User: The target is the ribosomal subunit interface protein from Formosa: MELQFEYVNIPKNNYFEYLAEEHLNPLAKKFPIVIEAKVLFKVENTSVNIDNVCLINLKTKESSIVVEAHETSIEQAIHKTSKSLENELQNTYKNN

The starting design is a nanobody: QGQLVESGGGLVQPGGSLRLSCADAGDTKFVDALAWYRQAPGKERELVARILSGGNTYYADFVKGRFTISRDNAKSTLYLQMNSLKPEDTAMYYCARLDWEQLVGGDEPYWGQGTRVTVSA

The two are predicted to dock like this:
Amino acid sequence: MELQFEYVNIPKNNYFEYLAEEHLNPLAKKFPIVIEAKVLFKVENTSVNIDNVCLINLKTKESSIVVEAHETSIEQAIHKTSKSLENELQNTYKNN
Amino acid sequence: QGQLVESGGGLVQPGGSLRLSCADAGDTKFVDALAWYRQAPGKERELVARILSGGNTYYADFVKGRFTISRDNAKSTLYLQMNSLKPEDTAMYYCARLDWEQLVGGDEPYWGQGTRVTVSA
Repeated sequence: MELQFEYVNIPKNNYFEYLAEEHLNPLAKKFPIVIEAKVLFKVENTSVNIDNVCLINLKTKESSIVVEAHETSIEQAIHKTSKSLENELQNTYKNN
Repeated sequence: QGQLVESGGGLVQPGGSLRLSCADAGDTKFVDALAWYRQAPGKERELVARILSGGNTYYADFVKGRFTISRDNAKSTLYLQMNSLKPEDTAMYYCARLDWEQLVGGDEPYWGQGTRVTVSA
């Protein structure tokens, strides 16, 4: 599956890209309708917390599924967005 | 070319309700996000609410608890339910489509023509 990565307020990190590939490539194998994904990693500093954001656009032949998560780490944000995508794919395509 | 057509605006008294609709006459299966913006006279356009194709919603601080964004995928229609309207909600309300570039890069959304909402005693 083709993956494109973007970074906002955080340096490029090959480990984050590896984790995203580890979560997303199995989804493309399980759901052949999946074509590609764009992944954004962002860190937002608030007066209270550091907010770690993952935003994913998963393109299929039929639609575009965009999800996001705000977590205490980029790793957790990757996990949450990947889980949200799996749930959406299962609900839409019923694992057929 | 925008195929977005807003409706449901009008004149309403404070405390009243309106439901805005945005018809999408084109193919919207690949729309990344849909949003409502508003612009009061002499002010800049500002985000009111948005909904991502994966279901996440966002509301500006000034509208939380009073407005609800929703979509009907079967009808390709976006809605904004506006309750407890205040005079400061008076504005032109615009439907918008947002692609990845608009979501992450701040490029100009695809705008509808707008529907006027006036909240006046």

How does it sit on the target?

Model: All structures and binding outcomes here are computed predictions, not assay measurements. Numbering is sequential along each chain, with no antibody scheme.

The nanobody lies against the target's strands. In CDR1, K29 makes a backbone hydrogen bond with target S64, F30 rests on target loop residues E62 and S63, and D32 hydrogen-bonds to target N57 and S64. In CDR2, S53, G54 and N56 bond along the target backbone at S64, V66 and E68, L52 covers target V66 and E68, and R50 forms a salt bridge with that glutamate. In CDR3, W100 spreads over target residues including K38, L40, L55 and N57, while V104 touches target L40.

User: In the first round, do F30L and S53L make the binder stickier?

Model: No, it is predicted to be far less sticky. Binder F30 originally leans on target E62 and S63, and binder S53 bonds to the backbone of target S64 and V66. The variant has no reliable pose. Leucine lacks both the aromatic ring and the hydroxyl, so either mutation could be responsible.

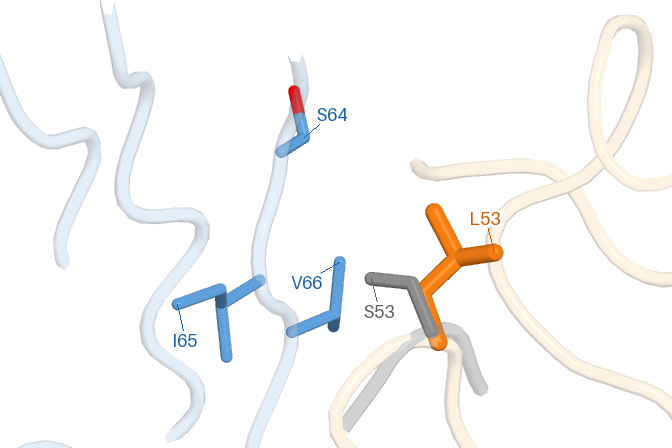
S53L beside target S64, I65 and V66, with the old side chain gray, the new one orange and target residues blue. These views use one predicted model apiece and draw its polar contacts as dashes; the text counts only contacts that most of the models share.

User: Does D32A give the target a stronger partner?

Model: Yes, a stronger one in the prediction. Alanine gives up the hydrogen bonds to target N57 and S64 but still touches target V66. Binder W100 gains contact with V66, while losing its bond to target E6 and contact with target V39. Partly burying the aspartate's charge may cost more than its bonds repay. This variant becomes the parent sequence, the one further mutations build on.

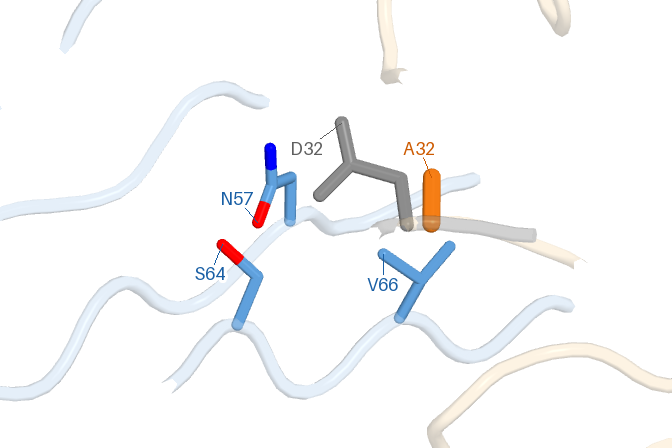
D32A with target N57, S64 and V66.

User: Should I expect G54Y to boost binding?

Model: No, expect a steep decline. Binder G54 pairs backbone to backbone with target V66, and with tyrosine no dependable placement emerges. A large ring probably fits poorly where the chains run so close.

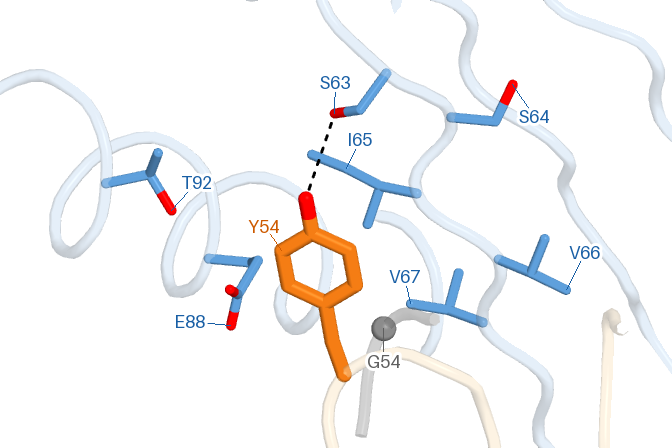
G54Y among target residues including I65, V66, V67 and E88.

User: Verdict on K29R with G54A?

Model: Neutral for predicted binding, so neither is kept. Binder residue 29 shifts its contact from target E62 to S63 and retains its backbone bond to target S64. Binder A54 preserves the backbone bond with target V66. A methyl group seems to fit, though the two mutations could be offsetting each other.

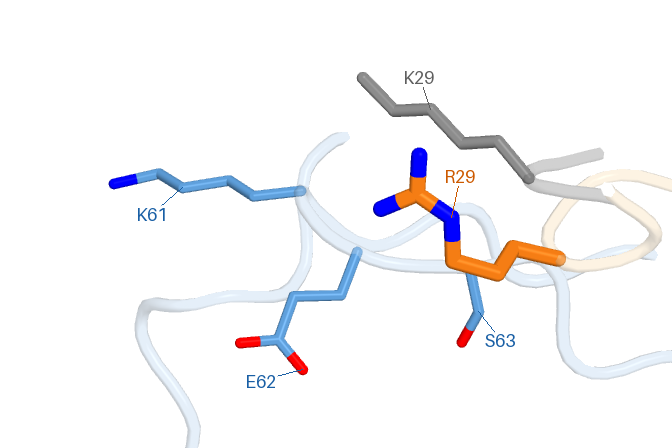
K29R near target K61, E62 and S63.

User: Imagine the parent sequence with only K29R and N56D added. How does its affinity compare?

Model: Predicted affinity is higher, and both mutations join the parent sequence. Arginine again touches target S63 instead of E62. Binder D56, like the asparagine, lies against target E68 and bonds to its backbone. These contacts change too little to explain the gain, and this round cannot divide the credit.

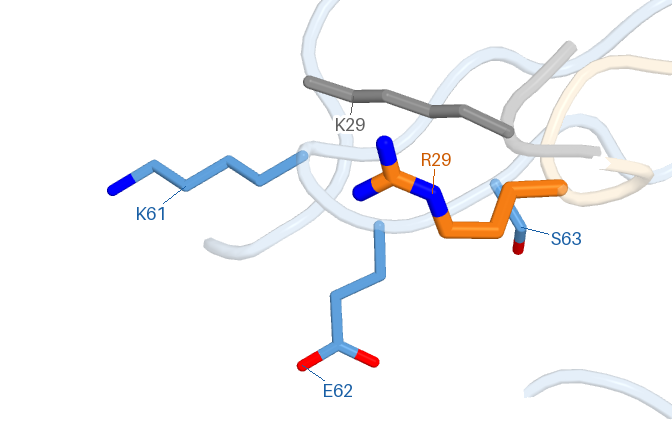
K29R alongside target K61, E62 and S63.

User: Do F30K and L103W make it stickier?

Model: No, much less sticky, as modelled. In the parent sequence, binder F30 lies against target K59, E62 and S63, and binder L103 against target L55. The variant cannot be placed with confidence. Lysine puts a charge in place of a packing ring, and tryptophan may be too bulky, but their effects are not separated.

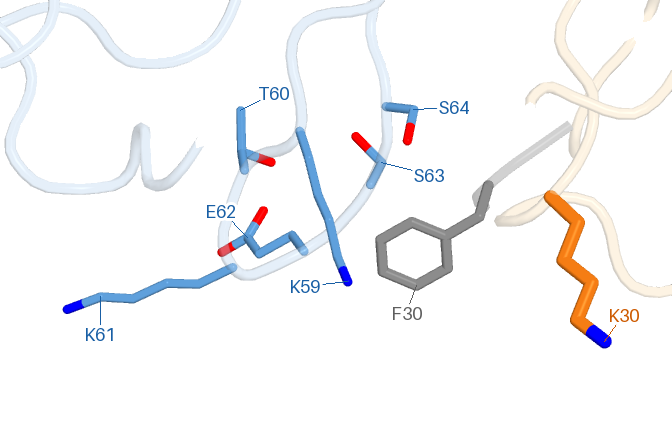
F30K with the target stretch from K59 to S64.

User: Would R29N plus S53L give the target a stronger partner?

Model: No, a far weaker one is predicted. Binder R29 touches target S63 and bonds to S64, while binder S53 bonds to the backbone of target S64 and V66. The variant finds no trustworthy pose. Both poor results with S53L suggest that the small hydroxyl matters, although each includes another mutation.

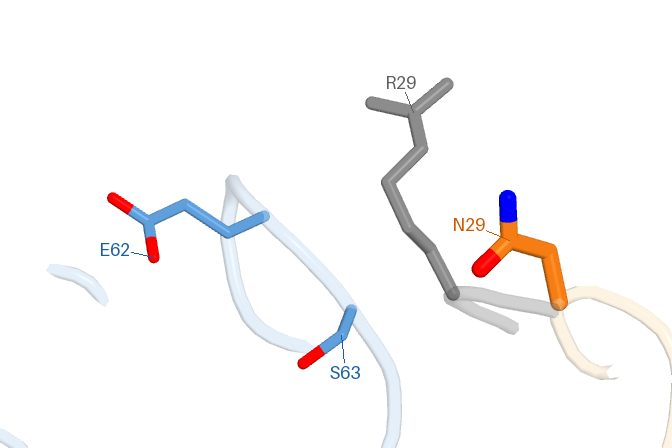
R29N next to target E62 and S63.

User: Should I expect a boost from S53D with G54R?

Model: No, expect a large drop. Binder S53 and G54 hold the target backbone at S64 and V66, and replacing both leaves no convincing arrangement. Charged aspartate cannot donate a hydrogen bond as serine's hydroxyl does, and arginine needs much more room than glycine. Either could upset the pairing.

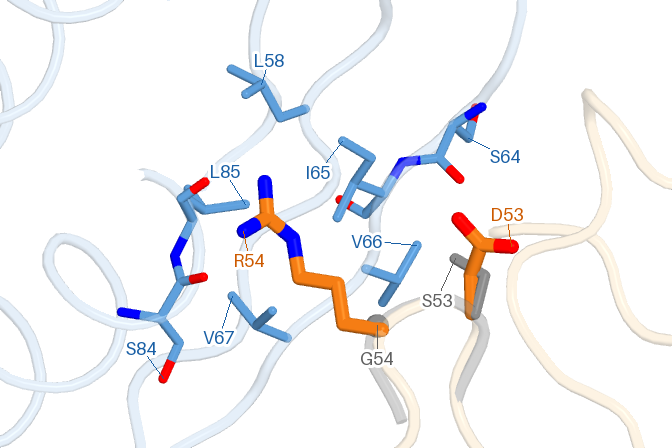
G54R and S53D, with the variant laid onto the earlier design's pose, near target residues including S64, I65, V66 and V67.

User: Verdict on G54T?

Model: Strongly detrimental to predicted binding. Threonine still bonds to the backbone of target V66 and reaches target E88, but glycine's backbone-to-backbone pairing is gone. Binder L52 loses contact with target E68, binder D56 loses its bond there, and binder W100 leaves target V66. The branched side chain seems to wedge the surfaces apart.

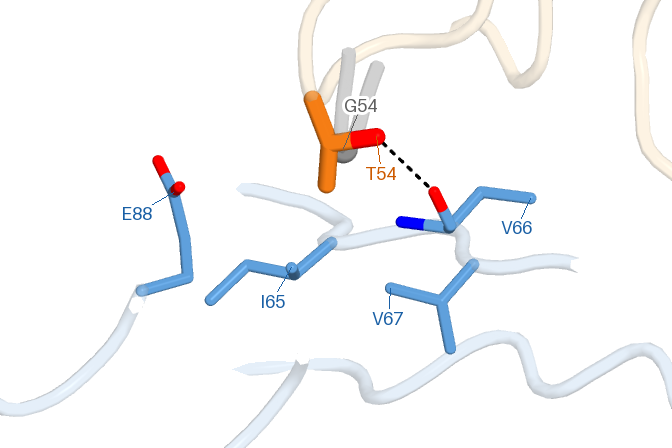
G54T with target I65, V66, V67 and E88.

User: Imagine a version differing from the parent sequence only by D56N. How does its affinity compare?

Model: Computed affinity is roughly unchanged, so D56 stays. Both residues rest on target E68 and bond to its backbone, and the charge appears to matter little. This points to K29R as the likelier source of the gain when it is paired with N56D.

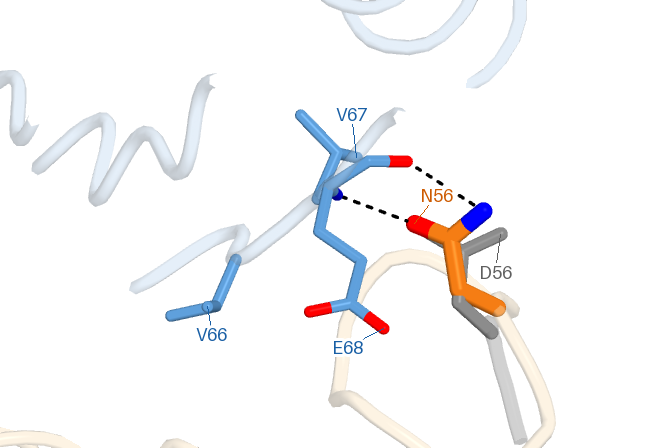
D56N beside target V66, V67 and E68.

User: Does F30R make the binder stickier?

Model: No, the prediction is far less sticky. Phenylalanine nestles against target K59, E62 and S63, whereas arginine makes no lasting contact. Despite its glutamate, this patch seems to favor a flat nonpolar ring over a flexible positive side chain, which target K59 might also repel.

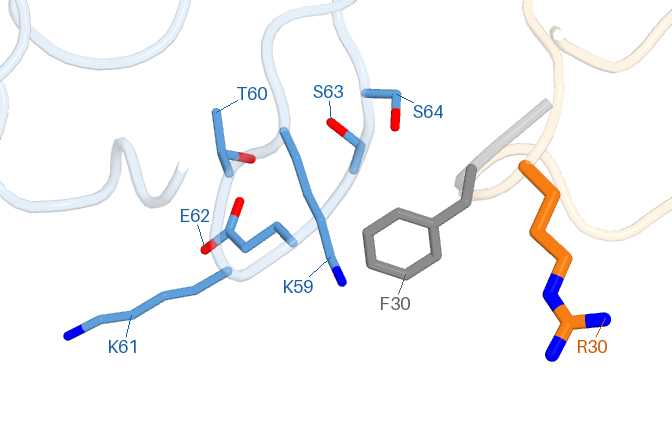
F30R with target residues K59 through S64.

User: Does G54I give the target a stronger partner?

Model: No, a much weaker one is expected. Isoleucine touches target V67 and E88 but forfeits glycine's backbone bond with target V66. Binder D56 also loses its bond to target E68, and binder W100 its contact with V66. As with threonine, branching beside the backbone probably prevents a close approach.

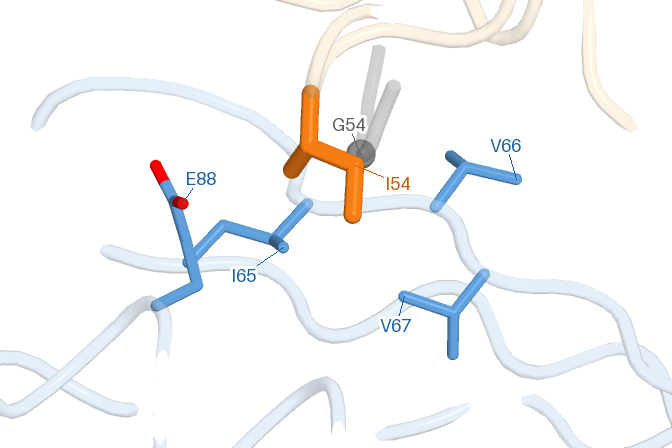
G54I among target I65, V66, V67 and E88.

User: Should I expect F30L with G55T to boost binding?

Model: No, expect a sharp decline. Leucine keeps none of the ring's contacts with target K59, E62 and S63. Binder G55 only grazes target V66, whereas threonine hydrogen-bonds to target E88, and binder Y58 now meets target H70. Meanwhile, binder R29 loses its backbone bond to target S64, and binder W100 leaves target L40. The nanobody appears to shift away from its CDR1 contacts, through either mutation or both.

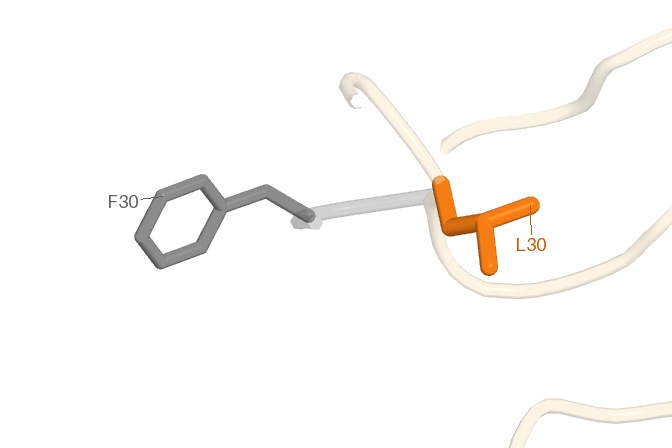
F30L with the old binder laid onto the new pose and no target residue close enough to be drawn.

User: Verdict on W100V?

Model: Severely detrimental, by prediction. Binder W100 spans target K38, L40, L55, I56, N57 and V66, and with valine the pose becomes uncertain. Valine is hydrophobic too, but is probably far too small to cover this broad face of the strands.

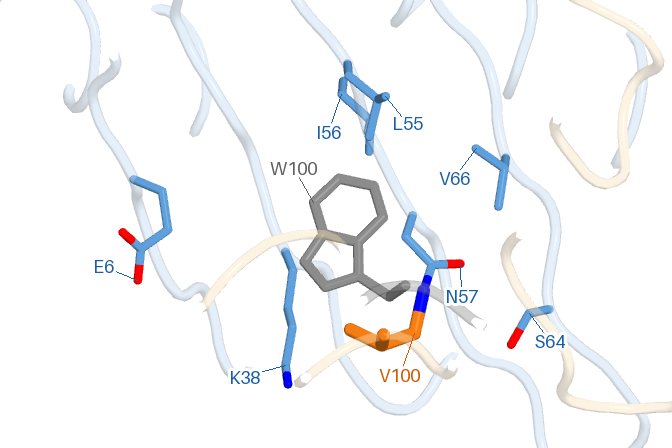
W100V with target residues including K38, L55, N57 and V66.

User: Imagine adding just L34M and D56N to the parent sequence. What happens to affinity?

Model: It is predicted to rise, and this becomes the parent sequence. Binder residue 56 keeps the same contacts with target E68, and neither leucine nor methionine at binder position 34 steadily touches the target. Since D56N alone is neutral, L34M probably supplies the gain. The contacts do not explain it, though methionine might improve the internal packing that supports CDR1.

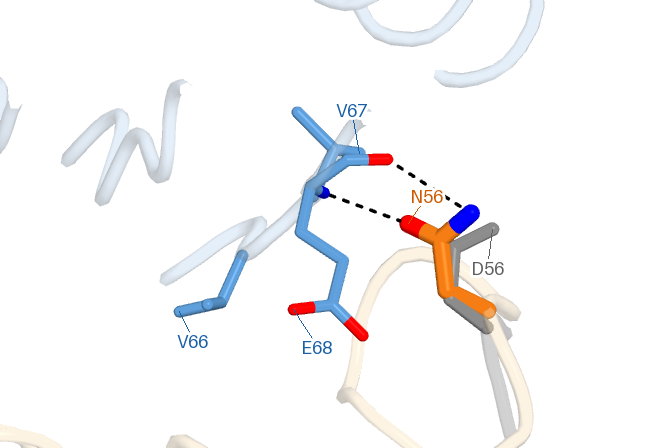
D56N with target V66, V67 and E68.

User: Does G54Y make this new parent sequence stickier?

Model: No, it is again modelled as far less sticky. This time tyrosine keeps glycine's backbone bond with target V66 and adds contacts with target V67, S84 and E88, but binder W100 loses its contact with V66. That loss also accompanies threonine and isoleucine, suggesting that bulk here disturbs the wider fit even when the backbone bond survives.

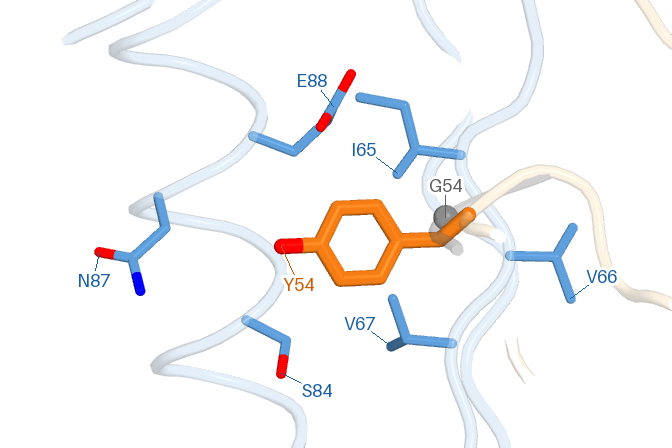
G54Y near target residues including V66, V67, S84 and E88.

User: Would L103I give the target a stronger partner?

Model: No, a weaker one is predicted. Binder L103 sits against target L55, which isoleucine only brushes. The two side chains are equal in size, so leucine's branch, farther from the backbone, probably reaches this hydrophobic spot better.

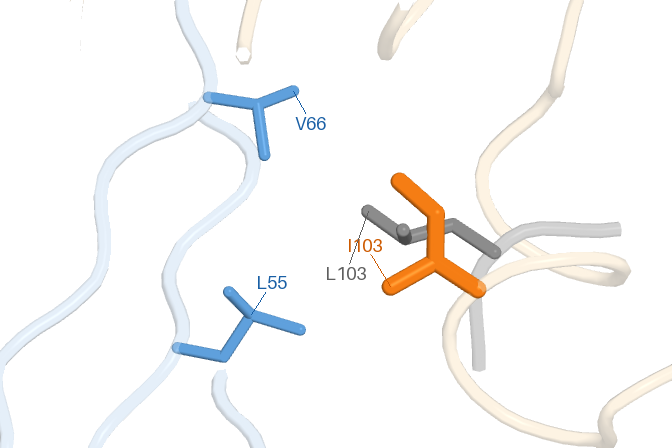
L103I beside target L55 and V66.

User: Should I expect a boost from L52I with W100Y?

Model: No, expect a large decline. Binder L52 covers target V66, V67 and E68, while isoleucine keeps only V66. Tyrosine retains target K38, L55 and N57 but loses L40, I56 and V66. Binder S53 also loses its bond to target S64. Binder E101 no longer sits near the like-charged target E6, but reduced packing seems to outweigh any relief. Neither mutation can be singled out.

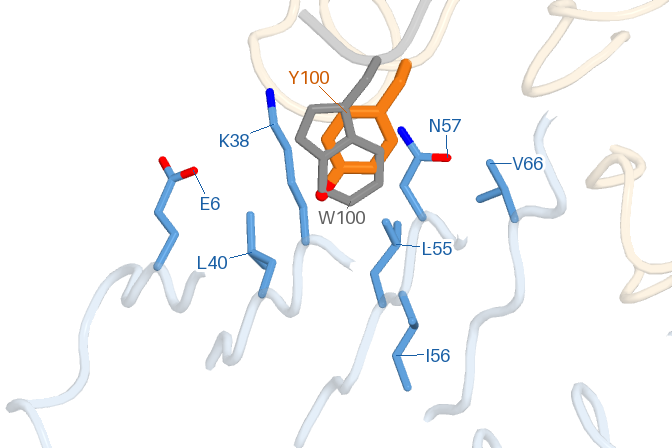
W100Y with target residues including K38, L40, L55, N57 and V66.

User: Which design ranks highest overall?

Model: The one carrying K29R, D32A and L34M, with position 56 back to asparagine. It is predicted to bind far better than the starting design, with a confidently modelled interface. Its sequence is: QGQLVESGGGLVQPGGSLRLSCADAGDTRFVAAMAWYRQAPGKERELVARILSGGNTYYADFVKGRFTISRDNAKSTLYLQMNSLKPEDTAMYYCARLDWEQLVGGDEPYWGQGTRVTVSA

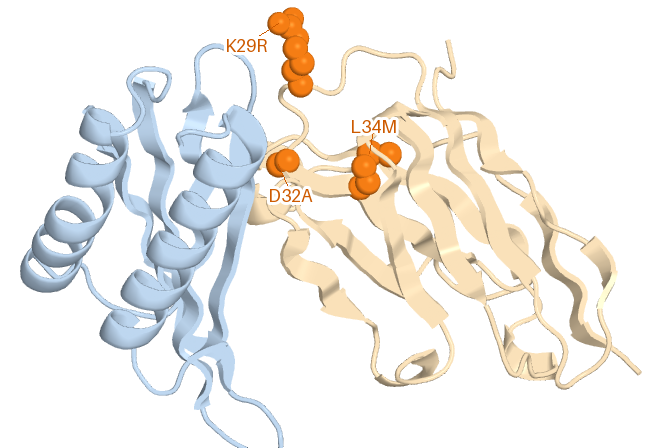
The whole final complex, with the target pale blue, the binder pale orange and side chains that differ from the start as orange spheres.

User: What does this target want from a binder?

Model: The predictions favor close backbone pairing along target S64 to E68, supported by two aromatic side chains: binder F30 against target K59, E62 and S63, and binder W100 across the strands around target L55. Binder L103 and V104 add hydrophobic contacts with target L55 and L40.

In CDR2, they favor glycine at 54, with alanine apparently tolerated, and probably serine at 53 and leucine at 52, though those two are changed only alongside other mutations. Asparagine or aspartate serves at binder position 56. Binder R50 keeps its salt bridge to target E68, but its importance is untested. In CDR1, they favor small, uncharged alanine over aspartate at 32, and probably arginine at 29 and methionine at 34.

They argue against bulky or branched residues at binder position 54, a positive charge at 30, a smaller side chain at 100 and isoleucine at 103. New contacts with target E88 appear only in variants predicted to bind far worse, so the predictions favor preserving the close fit along the strands over reaching for the helix.